The target is a peptidoglycan-binding domain-containing protein from Alphaproteobacteria, possibly one domain of a longer chain. Domains of this family are small, mostly helical modules associated with the bacterial cell wall.

Target sequence: MDAVAGGRLGPGESGRLVEDLQADLAAFGYGLRVHGRYDDETRAVVGAFQRHWRQARVDGIADLETRGRLARLLRERV

The binder is a nanobody of 121 residues, whose three variable loops (CDR1, CDR2 and CDR3) usually make most of the contact with a target. Residues are numbered sequentially along each chain, not by an antibody scheme.

Starting design: QVQLVESGGGLVQAGGSLRLSCTASGYTFGIYRMAWYRQAPGKERELVAAIRDYRYTSYADSVKGRFTISRDNTKNTVSLQMDSLKPEDTAVYYCNAEVLGEDGNHLEQFWGQGTQVTVSS

Backbone model:
Amino acid sequence: MDAVAGGRLGPGESGRLVEDLQADLAAFGYGLRVHGRYDDETRAVVGAFQRHWRQARVDGIADLETRGRLARLLRERV
Amino acid sequence: QVQLVESGGGLVQAGGSLRLSCTASGYTFGIYRMAWYRQAPGKERELVAAIRDYRYTSYADSVKGRFTISRDNTKNTVSLQMDSLKPEDTAVYYCNAEVLGEDGNHLEQFWGQGTQVTVSS
């Protein structure tokens, strides 16, 4: 089975997975609303996170690598 | 290299209860998130419940108050207690794990084979 659901989050998506992403970004220290909609603010914050922690591609898309880097950093409390 | 094995599905009358279990083996230290998804015939797979870091849970609106997800890290098992079951809960239920890769730089997704839940009226 393909893991399309919940693997990669991007503009136009909404729901609990997006809300969880926003909560994690806020916990890391970014200012953004935690409302479950992948809006322009969320894309900008994901891009900002990528500029510091996954510079290979800064596209504002919360792919599995971006989400993994965030999860690791939160677990280890940068 | 995480393997997921589901159990607990079956046939139940409306109003009844079932408890699903999913046991993870392999590189379980890296598990970041476990979840249950379901897919009914002709419908898209949907998130039912998820648990992160043992205590952070989320639920689809359609199951809030009726379903409870829990995780036992000592046994690497996630469970879904399903109460007040309705015919619309009929679906194949899939266990999902998102795991920090051994390099610590990405999440990998793993899926169980699914277990059928059928709720008769």

The starting design does not sit in any one place: the model finds no arrangement of the two chains that it can trust, so no starting contact can be described. Structures and outcomes alike are computed, not measured: each effect on binding is inferred from how a structure prediction model rates the interface. Each step alters the working design, which is the best one so far.

Step 1: G104L

G104 lies in CDR3 of the binder. The mutation replaces a residue with no side chain by a bulky, greasy one. No contact can be assigned to G104, because the working design has no dependable pose. The variant is inferior by the score, and the working design stays unchanged. L104 has no dependable contacts either, so the structures do not explain the decline.

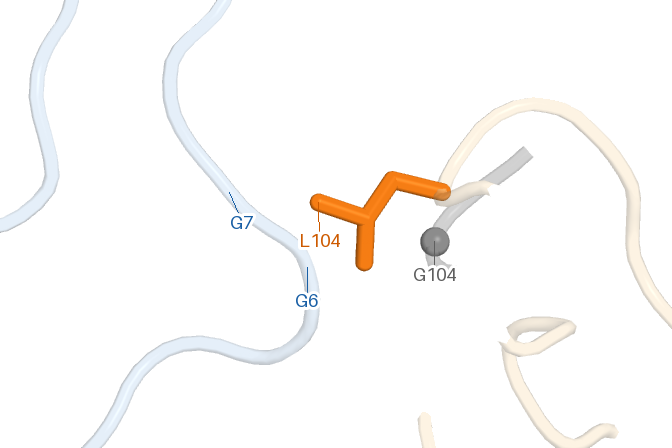
Close-up of G104L, with the old binder laid onto the new pose: old side chain gray, new one orange, and target residues G6 and G7 blue. Each close-up shows one of several predicted models, with close polar atoms joined by dashes; the text follows the consensus of the predictions, so the two can differ.

Step 2: G30T/S58Y

G30 is in CDR1 and S58 in CDR2, and neither has a reliable contact beforehand. The first mutation adds a small polar side chain, the second a large aromatic one. Predicted affinity increases, and both mutations enter the working design. A trustworthy pose now appears, in which T30 grazes target R75 and Y58 lies against target R16. An aromatic ring can stack well on arginine, which may help here, but the two changes are not separated.

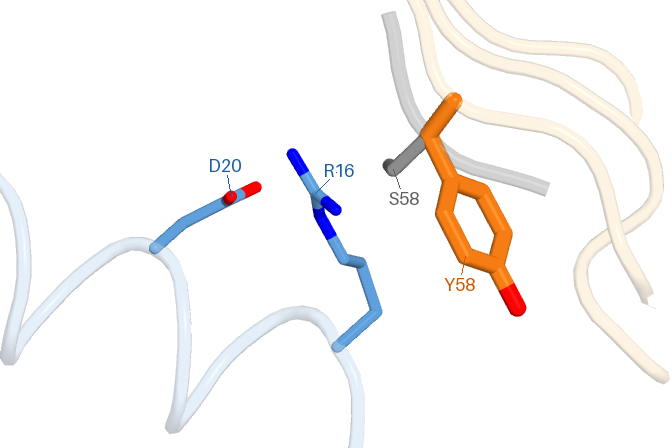
Close-up of S58Y, with target residues R16 and D20.

Step 3: Y32Q/R52L/Y58F

In the working design, Y32 of CDR1 hydrogen-bonds to target D24 and rests on A71. R52 of CDR2 forms salt bridges with D20 and D24, and Y58 covers R16. The triple mutant shortens the first side chain, removes the charge of the second and takes the hydroxyl from the third. The modelled interface deteriorates severely, and none of the three is kept. The dependable pose is gone, so no new contacts can be read. Loss of the positive charge opposite two aspartates is a plausible contributor, though the three effects cannot be told apart.

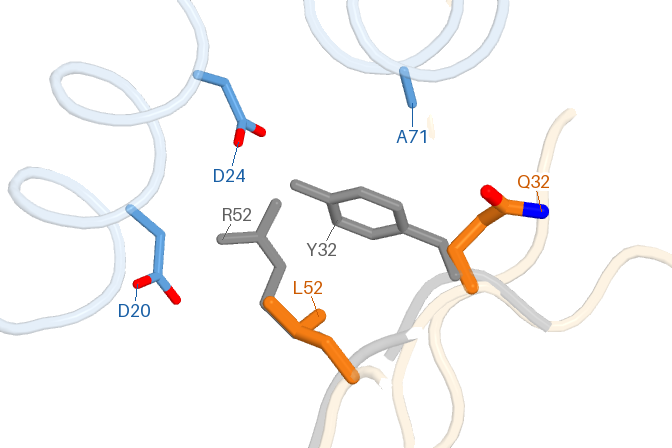
Close-up of Y32Q and R52L, with the variant laid onto the earlier design's pose and target residues D20, D24 and A71.

Step 4: H106A

H106 of CDR3 lies against target E65. The mutation cuts its imidazole ring back to a methyl group. By the calculation the change is close to neutral, and H106 is retained. A106 still rests on E65, while T30 now lies against R75, L100 against R72 and W111 against A5. The ring itself probably contributes little.

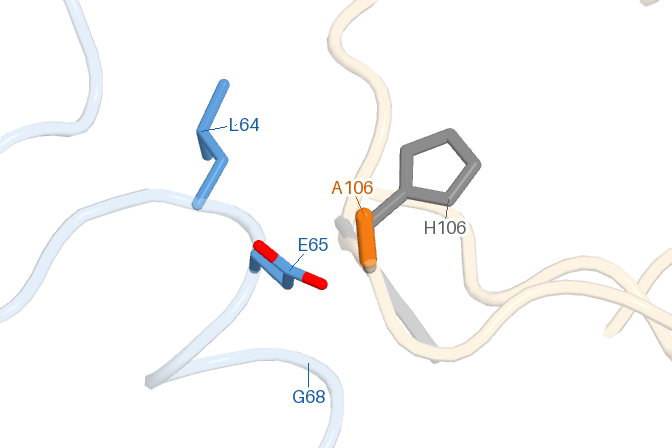
Close-up of H106A, with target residues L64, E65 and G68.

Step 5: Y32N/N105D/Q109Y

Y32 again bonds to D24 and covers A71. In CDR3, N105 lies on target R69 and hydrogen-bonds to R72, while Q109 rests on L64. The mutations make residue 32 smaller, residue 105 negative and residue 109 aromatic. The modelled interaction gets stronger, and the working design takes on all three. N32 only brushes A71, so that contact shrinks. D105 forms salt bridges with R69 and R72, and Y109 reaches G6 and L64 and hydrogen-bonds to R67. T30 also settles against R75, and R33 against L17. Tyrosine's mix of greasy ring and polar hydroxyl suits the surroundings of residue 109, but the gain belongs to the set.

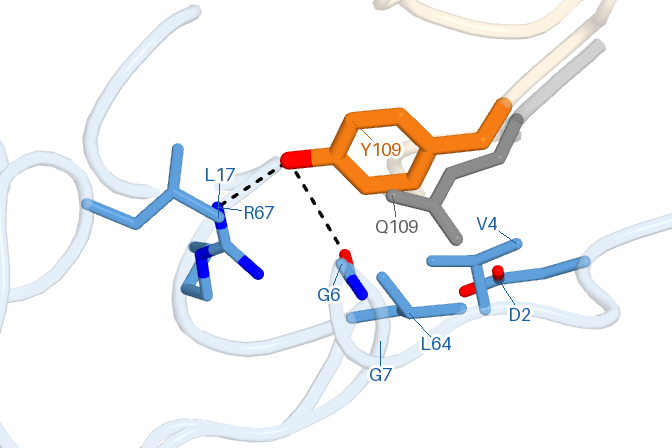
Close-up of Q109Y, with target residues D2, V4, G6, G7, L17, L64 and R67.

Step 6: T57P

T57 of CDR2 has no lasting contact with the target. Proline in its place stiffens the backbone. The mutation is favored by the calculation and joins the working design. P57 itself does little more than graze R16. The larger change is at its neighbor R55, which now forms salt bridges with E19 and D20 despite sitting near the like-charged R16; L47 loses its contact with R16. The stiffer loop may hold R55 in a useful position.

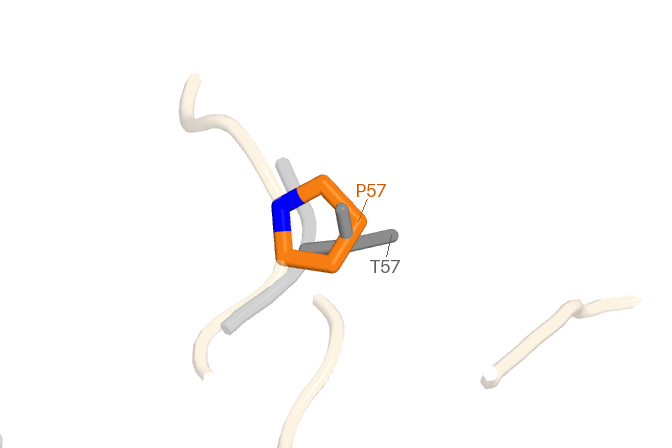
Close-up of T57P, where no target residue is close enough to be drawn.

Step 7: R55Y/N96I

R55 bridges to E19 and D20, lies on A23 and tolerates the nearby R16. N96, in CDR3, just meets A5. The pair exchanges a charged residue for an aromatic one and a polar residue for a greasy one. The modelled interaction gets weaker, and the working design keeps R55 and N96. Y55 stays on A23 and gains a hydrogen bond to D24, while I96 touches A5 as lightly as before. R33 moves from L17 to D20 and comes close to R67, and W111 leaves A5. The lost charge pairing at residue 55 is a likely factor, though N96I is not isolated.

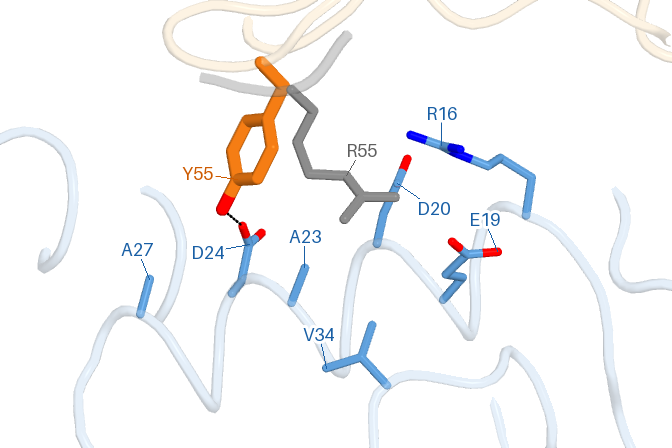
Close-up of R55Y, with target residues R16, E19, D20, A23, D24, A27 and V34.

Step 8: T30Y/R52H

T30 lies against R75, and R52 covers D20 while bridging to both D20 and D24. The mutations enlarge the first side chain and shorten the second, leaving it with little or no charge. Predicted affinity decreases sharply, and neither change is adopted. Y30 still rests on R75, but H52 has only a faint contact with D20. R55 gains a salt bridge with D24 and L47 meets R16, yet R33 leaves L17, Y37 leaves A5 and D53 loses its salt bridge with R75. The weakened pairing with the aspartates probably matters, with the share of T30Y unknown.

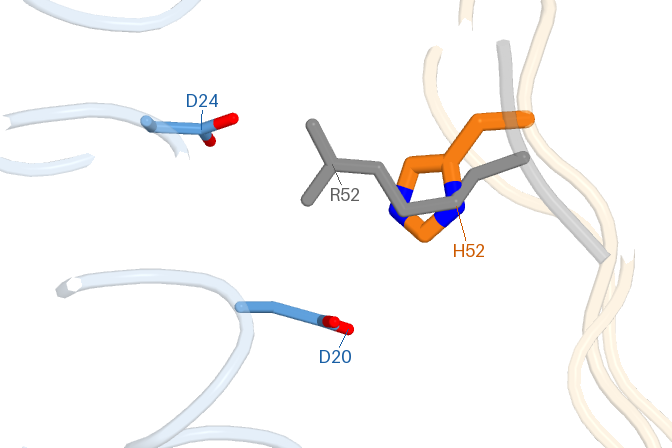
Close-up of R52H, with target residues D20 and D24.

Step 9: R55Q/Y109A

R55 has its salt bridges with E19 and D20, and Y109 touches A5, G6 and L64 while hydrogen-bonding to R67. One mutation removes a charge, the other an entire aromatic side chain. The variant is far inferior by the score, and the working design does not change. Q55 only skims R16 and D20, and A109 keeps G6 alone. L47 gains R16, while the backbone hydrogen bond from Y56 to R16 disappears. Lost charge and lost aromatic surface could both contribute; the pair does not show which dominates.

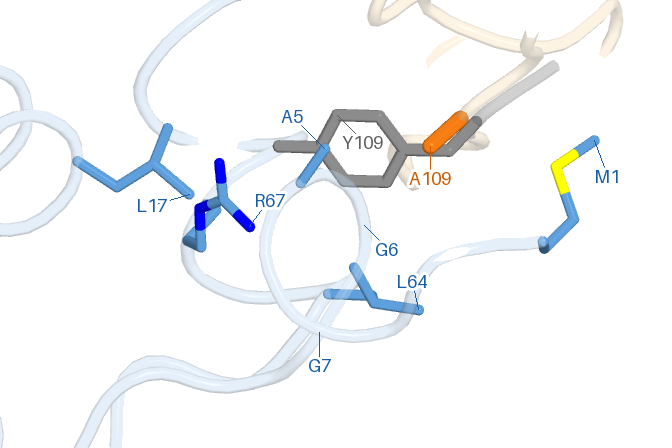
Close-up of Y109A, with target residues M1, A5, G6, G7, L17, L64 and R67.

Step 10: R52Y

R52 is changed alone, from its position over D20 with salt bridges to D20 and D24. Tyrosine can still form hydrogen bonds but carries no positive charge. The mutation is disfavored by the calculation, and R52 stays. Y52 remains against D20 and hydrogen-bonds to D20 and R16. R55 exchanges its salt bridge with E19 for one with D24, L47 gains R16, and R33 and Y37 lose L17 and A5. Hydrogen bonds apparently do not make up for the missing charge.

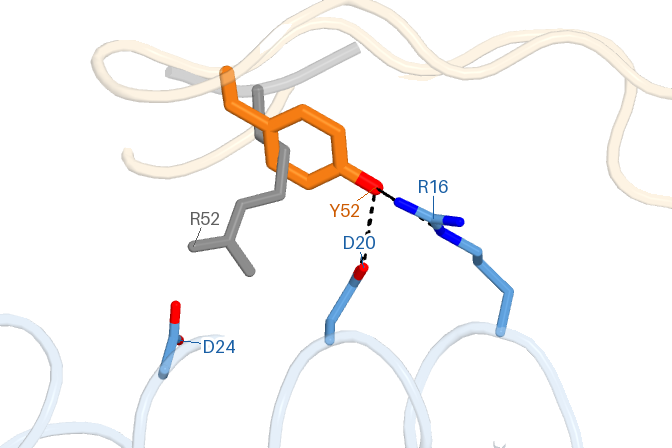
Close-up of R52Y, with target residues R16, D20 and D24.

Step 11: Y56F/P57F/Y58A

Three adjacent CDR2 residues change. Y56 hydrogen-bonds to R16 through its backbone, P57 grazes R16, and Y58 lies against it. The modelled interface deteriorates markedly, and the working design keeps its original trio. F56 moves onto D20, F57 has no stable contact, and A58 still meets R16 with a much smaller side chain. R55 loses its salt bridges with E19 and D20. Disturbance of the loop that presents R55 is a reasonable reading, but no single mutation can be blamed.

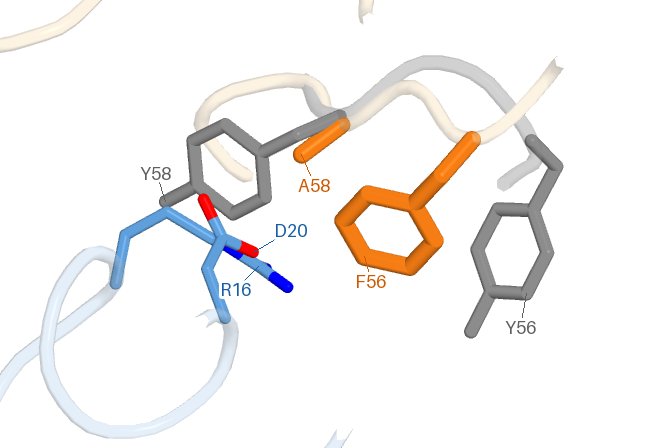
Close-up of Y56F and Y58A, with the old binder laid onto the new pose and target residues R16 and D20.

Step 12: P57I/Y58I/L107V

P57 and Y58 sit by R16 as before. L107, in CDR3, pairs backbone to backbone with L64 and covers R67 and G68. All three positions receive branched aliphatic side chains. Predicted affinity falls steeply, and the mutations are dropped. The model no longer settles on a pose, so the contacts cannot say which replacement does the harm.

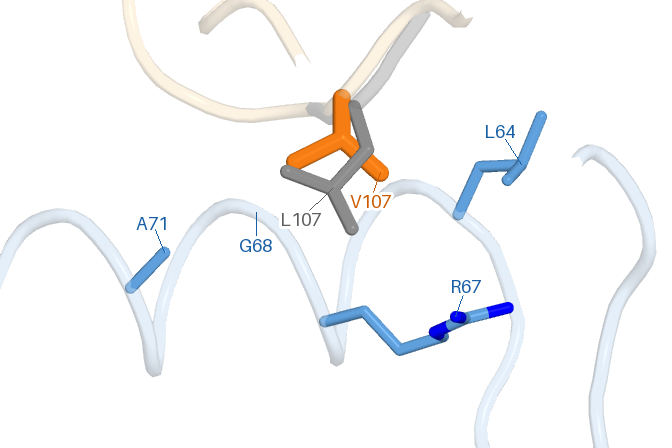
Close-up of L107V, with target residues L64, R67, G68 and A71.

Step 13: T30D

T30 lies against R75, and the mutation puts a negative charge beside that arginine. The score barely moves, and T30 remains. D30 does form a salt bridge with R75, but D53 loses its own with R75 and D105 loses its own with R72. The new charge pair seems to replace others, not add to them.

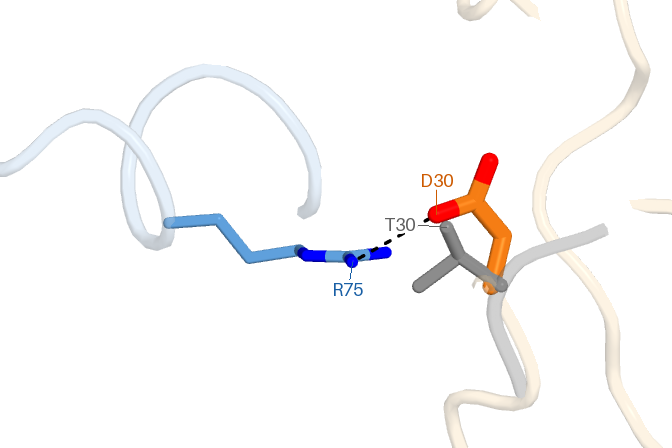
Close-up of T30D, with target residue R75.

Step 14: D105N

D105 forms salt bridges with R69 and R72. Asparagine is nearly the same size but neutral. The modelled interface improves, and N105 replaces D105 in the working design. N105 lies on R69 and hydrogen-bonds to R72, while W111 gives up A5. A neutral amide loses less than a charged group when water is stripped away, which may outweigh the lost salt bridges.

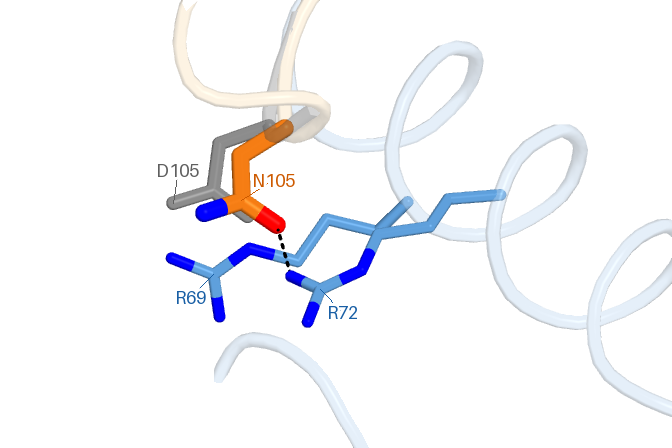
Close-up of D105N, with target residues R69 and R72.

Step 15: N32L/L107R

N32 lightly touches A71 and R75, and L107 keeps its backbone pairing with L64 and its cover over R67 and G68. The mutations make the first residue greasy and the second positive. The modelled interaction becomes far weaker, and both are left out. No trustworthy pose survives. A positive charge at residue 107, close to R67, is probably unwelcome, though N32L may also contribute.

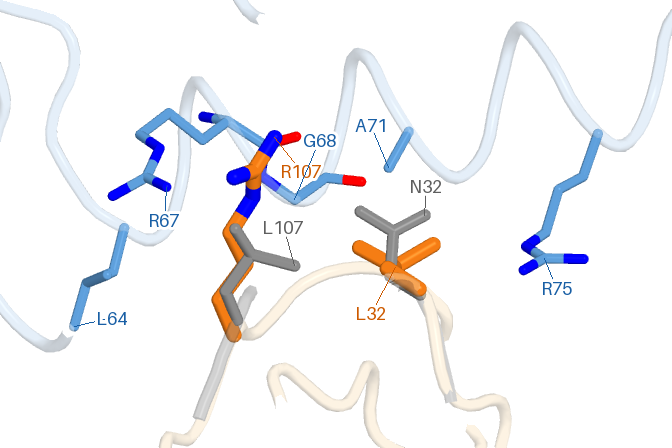
Close-up of L107R and N32L, with the variant laid onto the earlier design's pose and target residues L64, R67, G68, A71 and R75.

Step 16: I31Q/N105W

I31 hydrogen-bonds to R75 through its backbone, and N105 lies on R69 with a hydrogen bond to R72. The mutations make residue 31 polar and residue 105 large and aromatic. The variant scores below the working design, which is retained. Q31 preserves the backbone bond. W105 covers R69 and R72 and pairs with the backbone of R69, but the hydrogen bond to R72 is gone. More surface at residue 105 evidently does not compensate, although I31Q may share the cost.

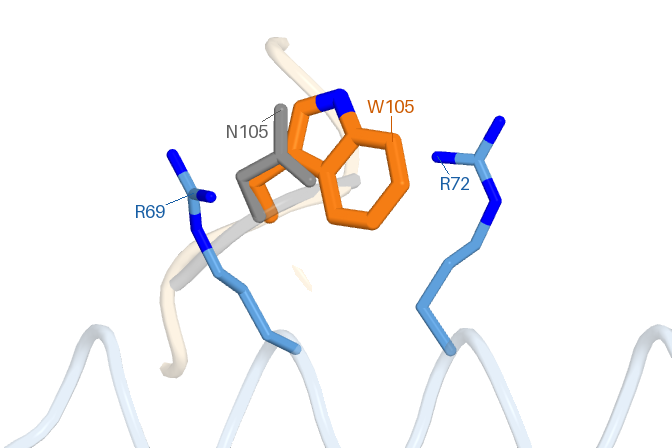
Close-up of N105W, with target residues R69 and R72.

Step 17: Y56A/N105D/Y109E

Y56 offers its backbone to R16, N105 engages R69 and R72, and Y109 lies on G6 and L64 with a hydrogen bond to R67. The mutations trim the first side chain and make the other two negative. Predicted affinity decreases, and none of the changes is accepted. A56 retains the backbone bond. D105 has only faint contacts with E65, R69 and R72, and E109 merely grazes A3. A charged group is a poor match for greasy L64, which may explain part of the loss.

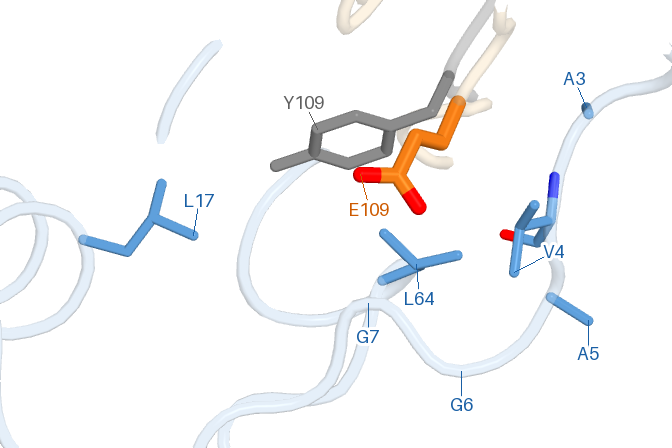
Close-up of Y109E, with target residues A3, V4, A5, G6, G7, L17 and L64.

The final design

The best design overall is the one reached at step 14. It differs from the start by G30T, Y32N, T57P, S58Y and Q109Y, with residue 105 back to its original asparagine. It is far superior to the start by the score, and its modelled pose is now a confident one.

Final design: QVQLVESGGGLVQAGGSLRLSCTASGYTFTINRMAWYRQAPGKERELVAAIRDYRYPYYADSVKGRFTISRDNTKNTVSLQMDSLKPEDTAVYYCNAEVLGEDGNHLEYFWGQGTQVTVSS

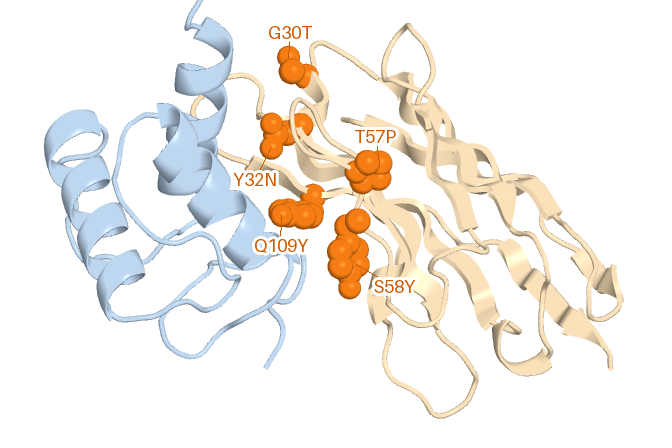
The whole final complex, with the target pale blue, the binder pale orange, and the side chains that differ from the start as orange spheres.

What this target wants from a binder

The predictions favor a binder that answers two charged patches on the target. The first holds E19, D20 and D24, and CDR2 meets it with arginines. Residue 52 is the clearest case: tyrosine alone is worse there, and leucine and histidine fail in company. Arginine also looks best at residue 55, where tyrosine and glutamine both accompany losses, though never alone. Proline at residue 57 helps by itself, seemingly through the loop, and Y58 suits R16, although its replacements were always tested in groups.

The second patch is rich in arginine: R67, R69, R72 and R75. It does not simply reward negative charge. Residue 105 favors neutral asparagine over aspartate, and tryptophan there shows no benefit. At residue 30, threonine and aspartate are about equal. Residue 109 appears to want tyrosine, which joins greasy contact with L64 to a hydrogen bond with R67; alanine and glutamate both appear in weaker variants. L107 is best left as leucine, with valine and arginine both found in failed combinations. H106 tolerates trimming to alanine.

Several modelled contacts, including the salt bridges from E98 to R67 and from D53 to R75, were never tested by mutation, so their importance remains open. The changes to avoid are those that remove positive charge facing the acidic patch, disturb the CDR2 loop around residues 56 to 58, or put charge against L64.